A phenylalanine on one of the target's helices marks this site, with aliphatic side chains and a stretch of strand nearby and a few charged residues beyond. The target is a peroxiredoxin from Methylacidiphilum, possibly a single domain of it, and the binder is an 82-residue miniprotein. Every structure and outcome here reflects a computational prediction of the interface, and none was measured in a lab.

Target: MIKILTFILTVSRQSSRYQQFLEKLFFYHNQGYQIYIFCLDEGVKEIESLATLAEGVHVLGCAYANQARSLPVIEKATYGGLGLLADLIFGSDLIMAF

Starting binder: MDVKKELKEALKELGLEIDDDEIKTEEQLQAAIFAVASEVQRENRDELNSEEKYQEFFRVILEAVDEIHELGPKEVLKKLRQ

Predicted complex (target, then binder):
Amino acid sequence: MIKILTFILTVSRQSSRYQQFLEKLFFYHNQGYQIYIFCLDEGVKEIESLATLAEGVHVLGCAYANQARSLPVIEKATYGGLGLLADLIFGSDLIMAF
Amino acid sequence: MDVKKELKEALKELGLEIDDDEIKTEEQLQAAIFAVASEVQRENRDELNSEEKYQEFFRVILEAVDEIHELGPKEVLKKLRQ
Repeated sequence: MIKILTFILTVSRQSSRYQQFLEKLFFYHNQGYQIYIFCLDEGVKEIESLATLAEGVHVLGCAYANQARSLPVIEKATYGGLGLLADLIFGSDLIMAF
Repeated sequence: MDVKKELKEALKELGLEIDDDEIKTEEQLQAAIFAVASEVQRENRDELNSEEKYQEFFRVILEAVDEIHELGPKEVLKKLRQ
């Protein structure tokens, strides 16, 4: 049975929490989880680098936060609001926020 | 009838139900919080009908997560009971 893990990422790589996020991301990806990363606030700054990271890692972002920071729309990422996040979280086997 | 208030009350009940020894890690407390949030969302799906309502809902959750990162899970568990 394939397990689904959703990360909620609120910080950029300038935060010490980002390294902790990466450690958990790689750990669970190596265990075969399907990974979703929903980027909020400063986390939207990381969408581009995360969107091409690996197979089985799916990146989403808050459209408002992305536009407010004048960041490009990344074709491989999915953008939406917190209703989308809610659907994702409540369909997941595990959720972690950073 | 405010879903935000219902979520805060549900989180307080969670804090009162969990002994200090049952939660040792940030991951464990977050899992418990998201389980409660899922139940509250399911029970109030009709009232969570706008982006603004979801922002209010998730603000409660994400503020708790920030406190877990700053203070640790044991301190936040104590605060939930208040």

The binder's second and third helices faced the site. Each round mutated the parent, meaning the best design so far, and was judged against it.

## Round 1: E27R and F34M

Binder Glu27 formed a salt bridge with target Lys24 and touched Met96, while binder Phe34 lay against target Ile8, Ile89 and Ile95. Together, the mutations gave a far worse predicted binder and were dropped. The complex could not be placed reliably. Charge repulsion from Lys24, loss of the aromatic ring, or both could be responsible.

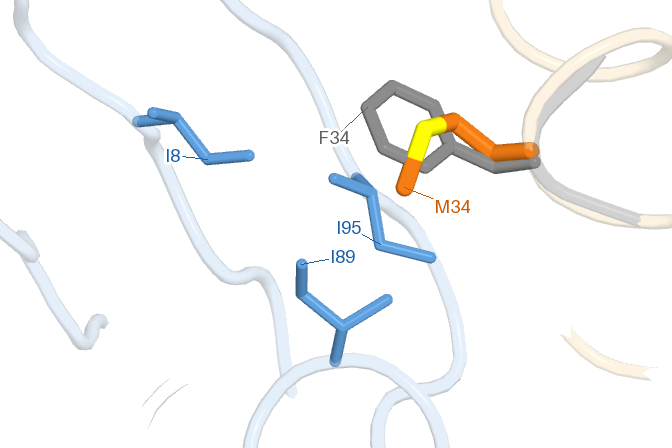
F34M overlaid on the parent's pose near target Ile8, Ile89 and Ile95, with the old side chain gray, the new one orange and target residues blue. Each close-up shows one of several predicted models, with close polar atoms joined by dashes; the text counts only contacts that most of the models share.

## Round 2: S38K and Q55G

Binder Ser38 touched target Phe90, and binder Gln55 touched target Leu82. This pair seemed to help predicted binding and made the new parent. Lys38 lay along target Ile89 and Phe90 and hydrogen-bonded to the Ser92 backbone, while Gly55 only grazed Leu82. Binder Arg42 also gained contact with Phe90, and binder Glu27 with target Tyr28. Lysine's long carbon chain and polar tip plausibly suited this spot, though neither mutation was tested alone.

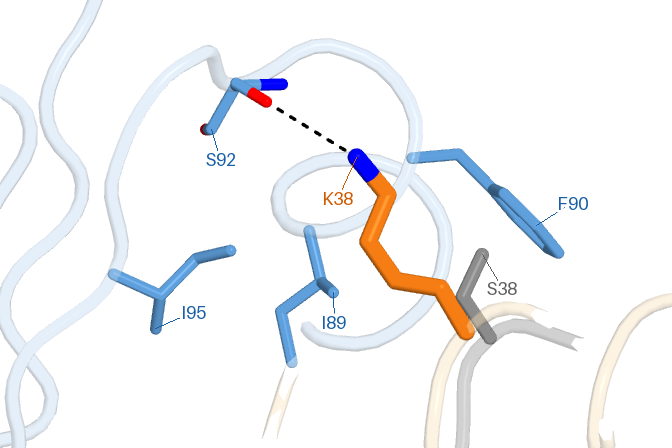
S38K beside target Ile89, Phe90, Ser92 and Ile95.

## Round 3: L62Y

Binder Leu62 lightly brushed target Ile8, Thr10, Leu40 and Ala97. Introduced into the parent, L62Y was a setback for predicted binding and was discarded. Tyrosine did pack against Ile8 and Leu40, but its bulk or its hydroxyl may have fitted poorly in these largely nonpolar surroundings.

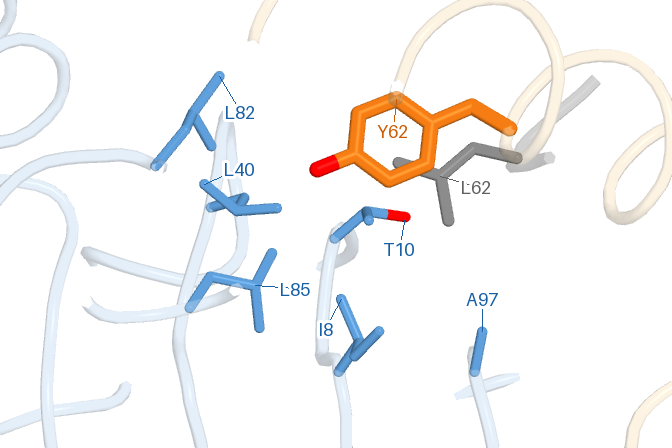
L62Y among target Ile8, Thr10, Leu40, Leu82, Leu85 and Ala97.

## Round 4: K38E and V65R

Binder Lys38 touched target Ile89, Phe90 and the Ser92 backbone, and binder Val65 rested on target Ala97. The result was a much worse predicted binder, so the parent stayed. No dependable pose emerged. Glutamate cannot donate lysine's hydrogen bond, and arginine put bulk and charge at a small nonpolar contact, so either could have done the damage.

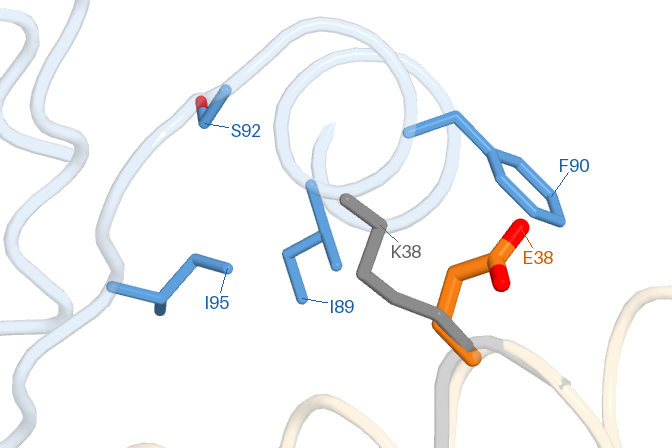
K38E overlaid on the parent's pose near target Ile89, Phe90, Ser92 and Ile95.

## Round 5: A31S

Binder Ala31 only skimmed target Leu94. A31S looked neutral for predicted binding and was not kept. Serine stayed just as peripheral, which probably explains the tolerance, although binder Glu27 lost its packing against target Tyr28.

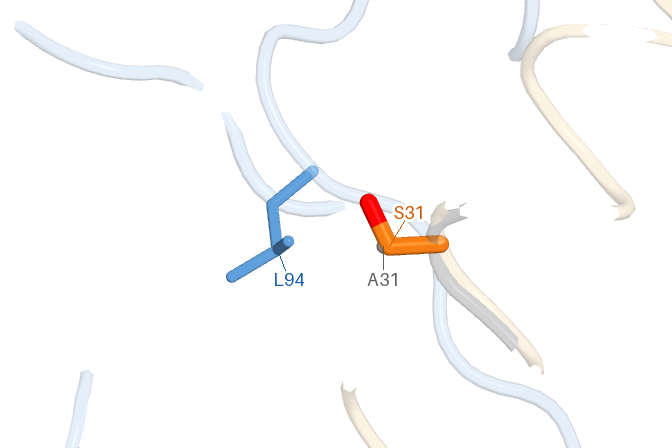
A31S next to target Leu94.

## Round 6: H69F

Binder His69 hydrogen-bonded to target Arg17 and packed against it and Phe98. In this binder, H69F was an improvement for predicted binding and was carried forward. Phe69 gave up the hydrogen bond but kept both neighbours and reached target Gln20, while binder Gln30 gained packing on target Ala97. Covering this patch with a nonpolar ring was apparently worth more than the polar bond.

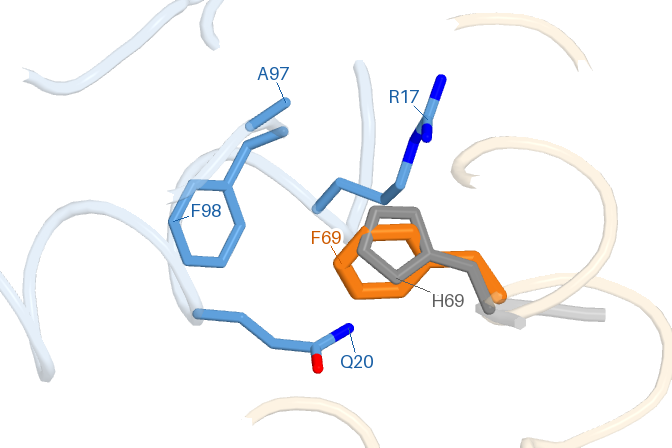
H69F among target Arg17, Gln20, Ala97 and Phe98.

## Round 7: F34V and F69W

Binder Phe34 now touched target Ile8, Ile95 and Ala97, and binder Phe69 covered target Arg17, Gln20 and Phe98. The two mutations made a far worse predicted binder and were rejected. With no trustworthy pose, the cause remained open: valine may have left a cavity, or tryptophan may have been too large.

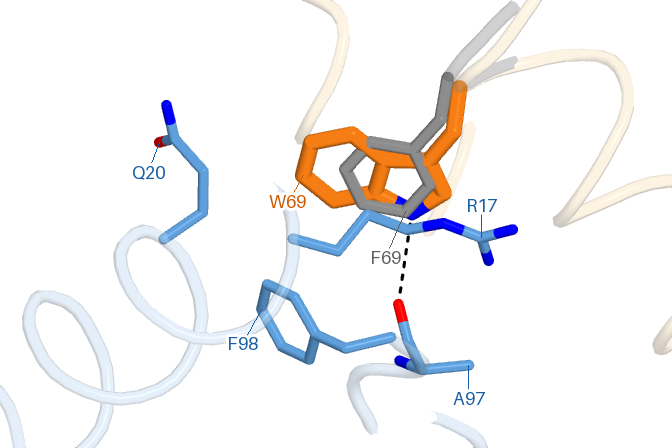
F69W near target Arg17, Gln20, Ala97 and Phe98.

## Round 8: Q30V and V65A

Binder Gln30 packed against target Met96 and Ala97 and hydrogen-bonded to the latter's backbone. Binder Val65 also touched Ala97. The combination appeared to hurt predicted binding severely and was abandoned. The modelled docking became uncertain, perhaps because both mutations weakened the hold on one strand: valine's side chain cannot hydrogen-bond, and alanine has little reach.

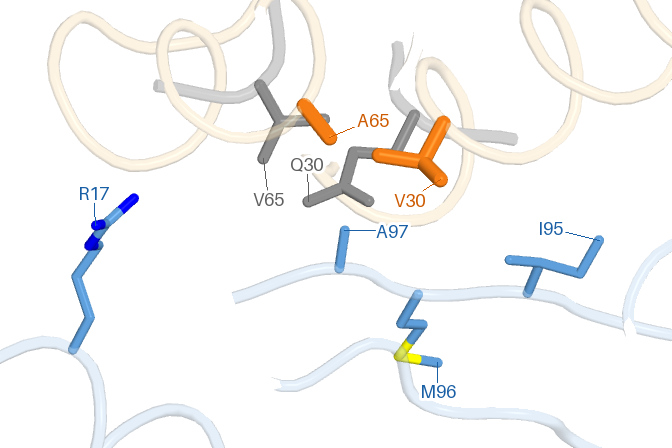
Q30V and V65A near target Arg17, Ile95, Met96 and Ala97.

## Round 9: R42Q and E51K

Binder Arg42 touched target Phe90. Binder Glu51 sat against target Gly81 and Leu82, hydrogen-bonding to the Leu82 backbone. These mutations set predicted binding back, and the parent remained. Gln42 still touched Phe90, but Lys51 made no lasting contact. A carboxylate suits exposed backbone NH groups at the start of a helix, so its loss is the likelier cause, though it was not isolated.

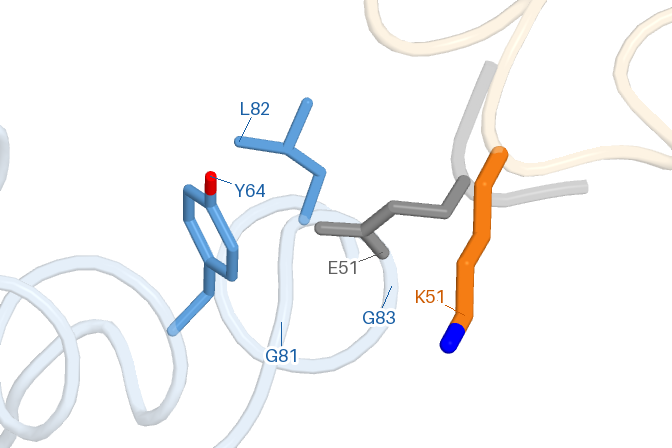
E51K near target Tyr64, Gly81, Leu82 and Gly83.

## Round 10: R42A and F69Q

Binder Arg42 leaned on target Phe90, and binder Phe69 on target Arg17, Gln20 and Phe98. This variant was a worse predicted binder and was set aside. Ala42 still reached Phe90, whereas Gln69 retained only Arg17. Binder Glu26 replaced Asp66 as that arginine's salt-bridge partner, and binder Gln30 and Leu62 lost packing on target Ala97 and Thr10, respectively. Removing the ring may have loosened this end of the interface, though R42A could share the blame.

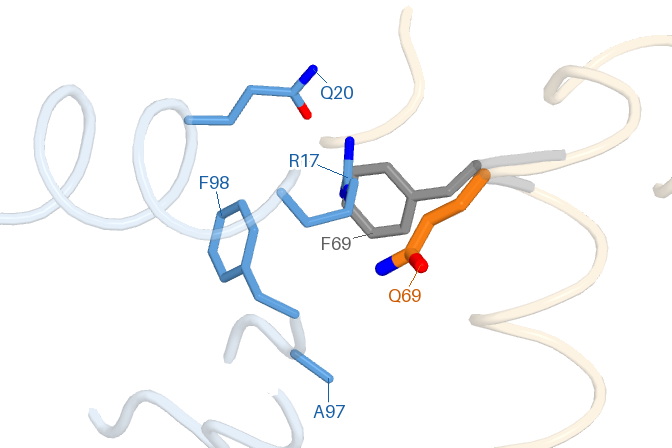
F69Q near target Arg17, Gln20, Ala97 and Phe98.

## Round 11: E27K and Q41F

Binder Glu27 paired with target Lys24, hydrogen-bonded to Tyr28 and packed against Tyr28 and Met96. Binder Gln41 touched target Ala86 and Phe90, hydrogen-bonding to the Ala86 backbone. The changes seemed to hurt predicted binding and were not adopted. Lys27 left Lys24 and Tyr28, instead touching target Met96 and Phe98 and bonding to the Ala97 backbone. Phe41 kept the packing without the hydrogen bond, and binder Phe69 lost target Gln20. The broken salt bridge was a plausible cost, but so was the bulk of Phe41.

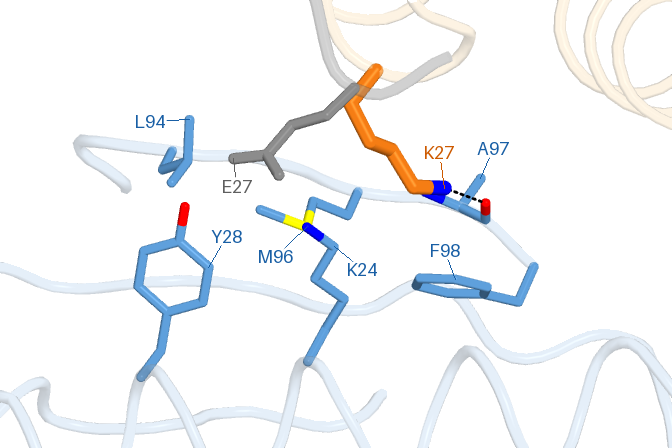
E27K among target Lys24, Tyr28, Leu94, Met96, Ala97 and Phe98.

## Round 12: Q41L and Y54L

Binder Gln41 packed against target Ala86 and Phe90 and bonded to the Ala86 backbone, while binder Tyr54 spanned target Leu82, Gly83 and Ala86. In the parent, the two leucines improved predicted binding and were retained. Leu41 kept the packing but not the bond, and Leu54 touched only Leu82. Binder Arg45 gained contact with Phe90, while binder Phe58 lost Ala86. Leucines may fit this hydrophobic helix more comfortably, but the contacts alone did not explain the gain.

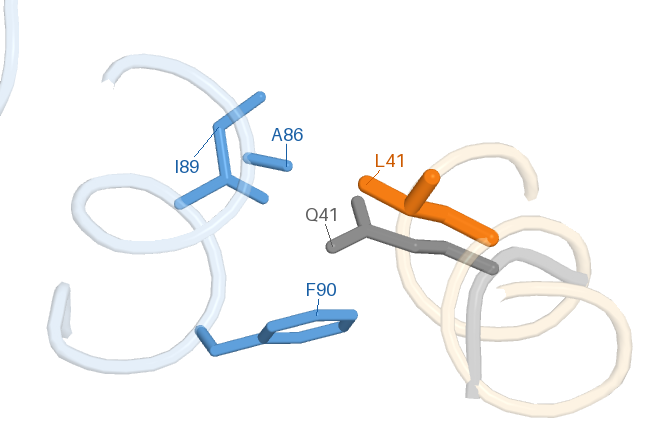
Q41L beside target Ala86, Ile89 and Phe90.

## Round 13: V65I and E67L

Binder Val65 rested on target Ala97, and binder Glu67 had no persistent target contact. The pair brought essentially no change in predicted binding and was not kept. Ile65 still touched Ala97 and Leu67 stayed off the target, suggesting room at position 65 for a slightly larger aliphatic side chain.

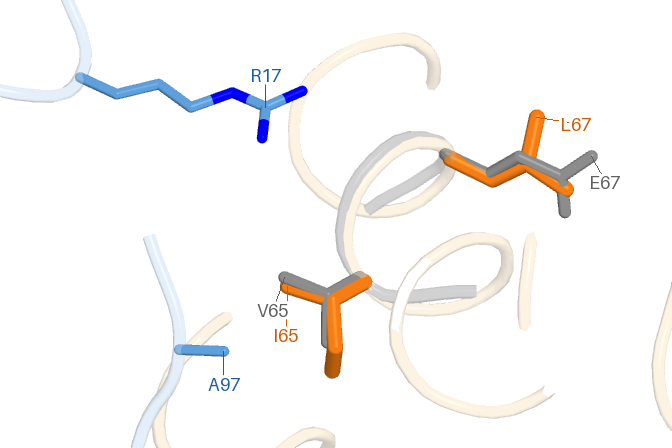
V65I and E67L, with target Arg17 and Ala97.

## Round 14: V65A

Binder Val65, still against target Ala97, was now mutated alone. V65A appeared to weaken predicted binding and was discarded. Alanine hardly reached Ala97, so lost packing was the likely cause. The drop was milder than in round 8, hinting that Q30V had contributed there, although the parents differed.

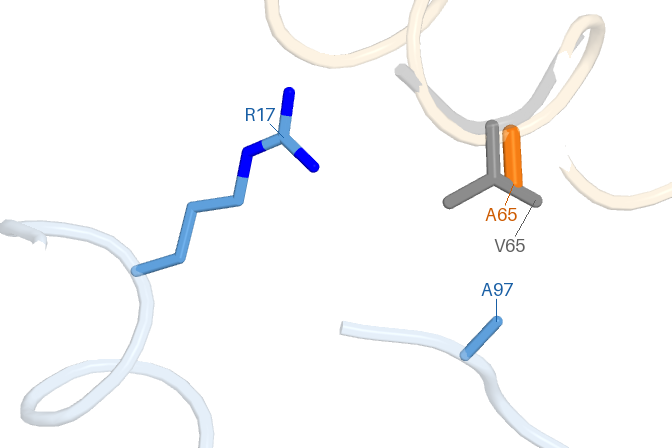
V65A near target Arg17 and Ala97.

## Round 15: K79R

Binder Lys79, on the fourth helix, had no lasting contact with the target. K79R was a neutral change for predicted binding, and the parent stood. Arginine preserved the charge and likewise stayed clear of the interface.

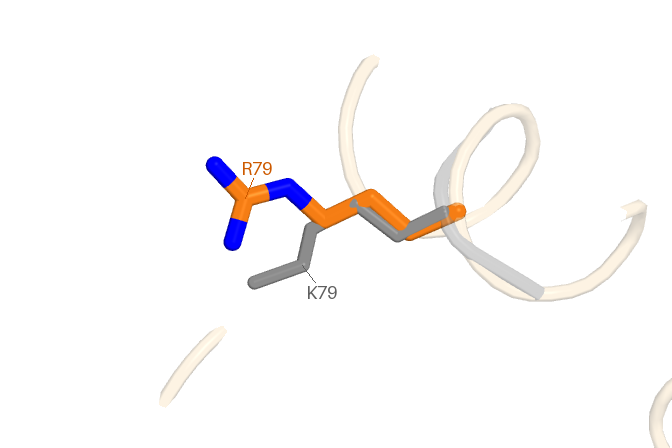
K79R, with no target residue close enough to draw.

## Round 16: E6I

Binder Glu6, on the first helix, also sat away from the target. E6I left predicted binding about the same and was not retained. Isoleucine found no partner on the target, so its hydrophobicity presumably had nothing to offer.

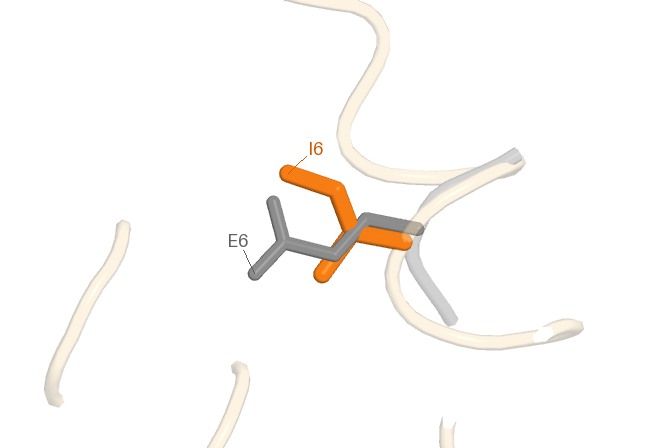
E6I, with no target residue near enough to show.

## The final design and what the target wants

The best design came from round 12 and carried S38K, Q41L, Y54L, Q55G and H69F. Its interface was modelled with confidence, and its predicted binding was far better than the starting binder's.

Final binder: MDVKKELKEALKELGLEIDDDEIKTEEQLQAAIFAVAKEVLRENRDELNSEEKLGEFFRVILEAVDEIFELGPKEVLKKLRQ

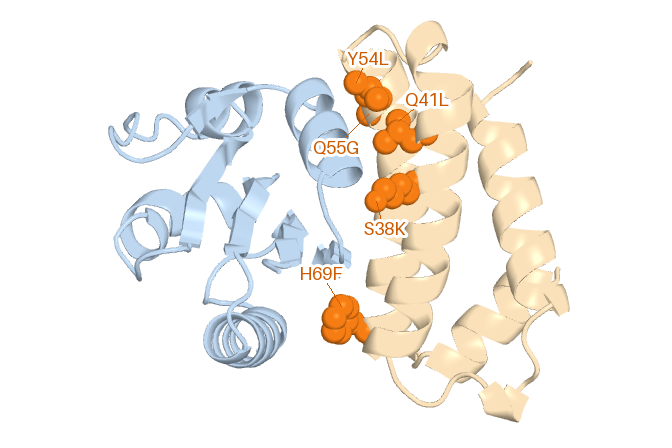
The final complex, with the target pale blue, the binder pale orange and side chains changed from the start as orange spheres.

The predictions favor a hydrophobic centre: binder Phe34 against target Ile8 and the Ile95 to Ala97 strand, and binder Phe58 against target Leu82, Leu85 and Ile89. Around it, they favor leucine over tyrosine at binder position 62, valine or isoleucine at 65, and phenylalanine at 69 to cover target Arg17, Gln20 and Phe98. Target Phe90 was best served by binder Lys38 and Leu41, flanked by Arg42 and Arg45, with binder Leu54 on target Leu82. The mutations at 38, 41 and 54 were each tested only in pairs.

The favored designs also kept polar anchors, with binder Glu27 paired to target Lys24, binder Asp66 to target Arg17, and binder Gln30, Lys38 and Glu51 to the target's backbone. The predictions argue against shrinking binder Val65 or putting tyrosine at 62. Less certainly, since these came in pairs, they argue against reversing the charge at binder positions 27, 38 or 51, putting arginine at 65, and replacing Gln30, Phe34 or Phe69. Mutations away from the interface offered no predicted gain.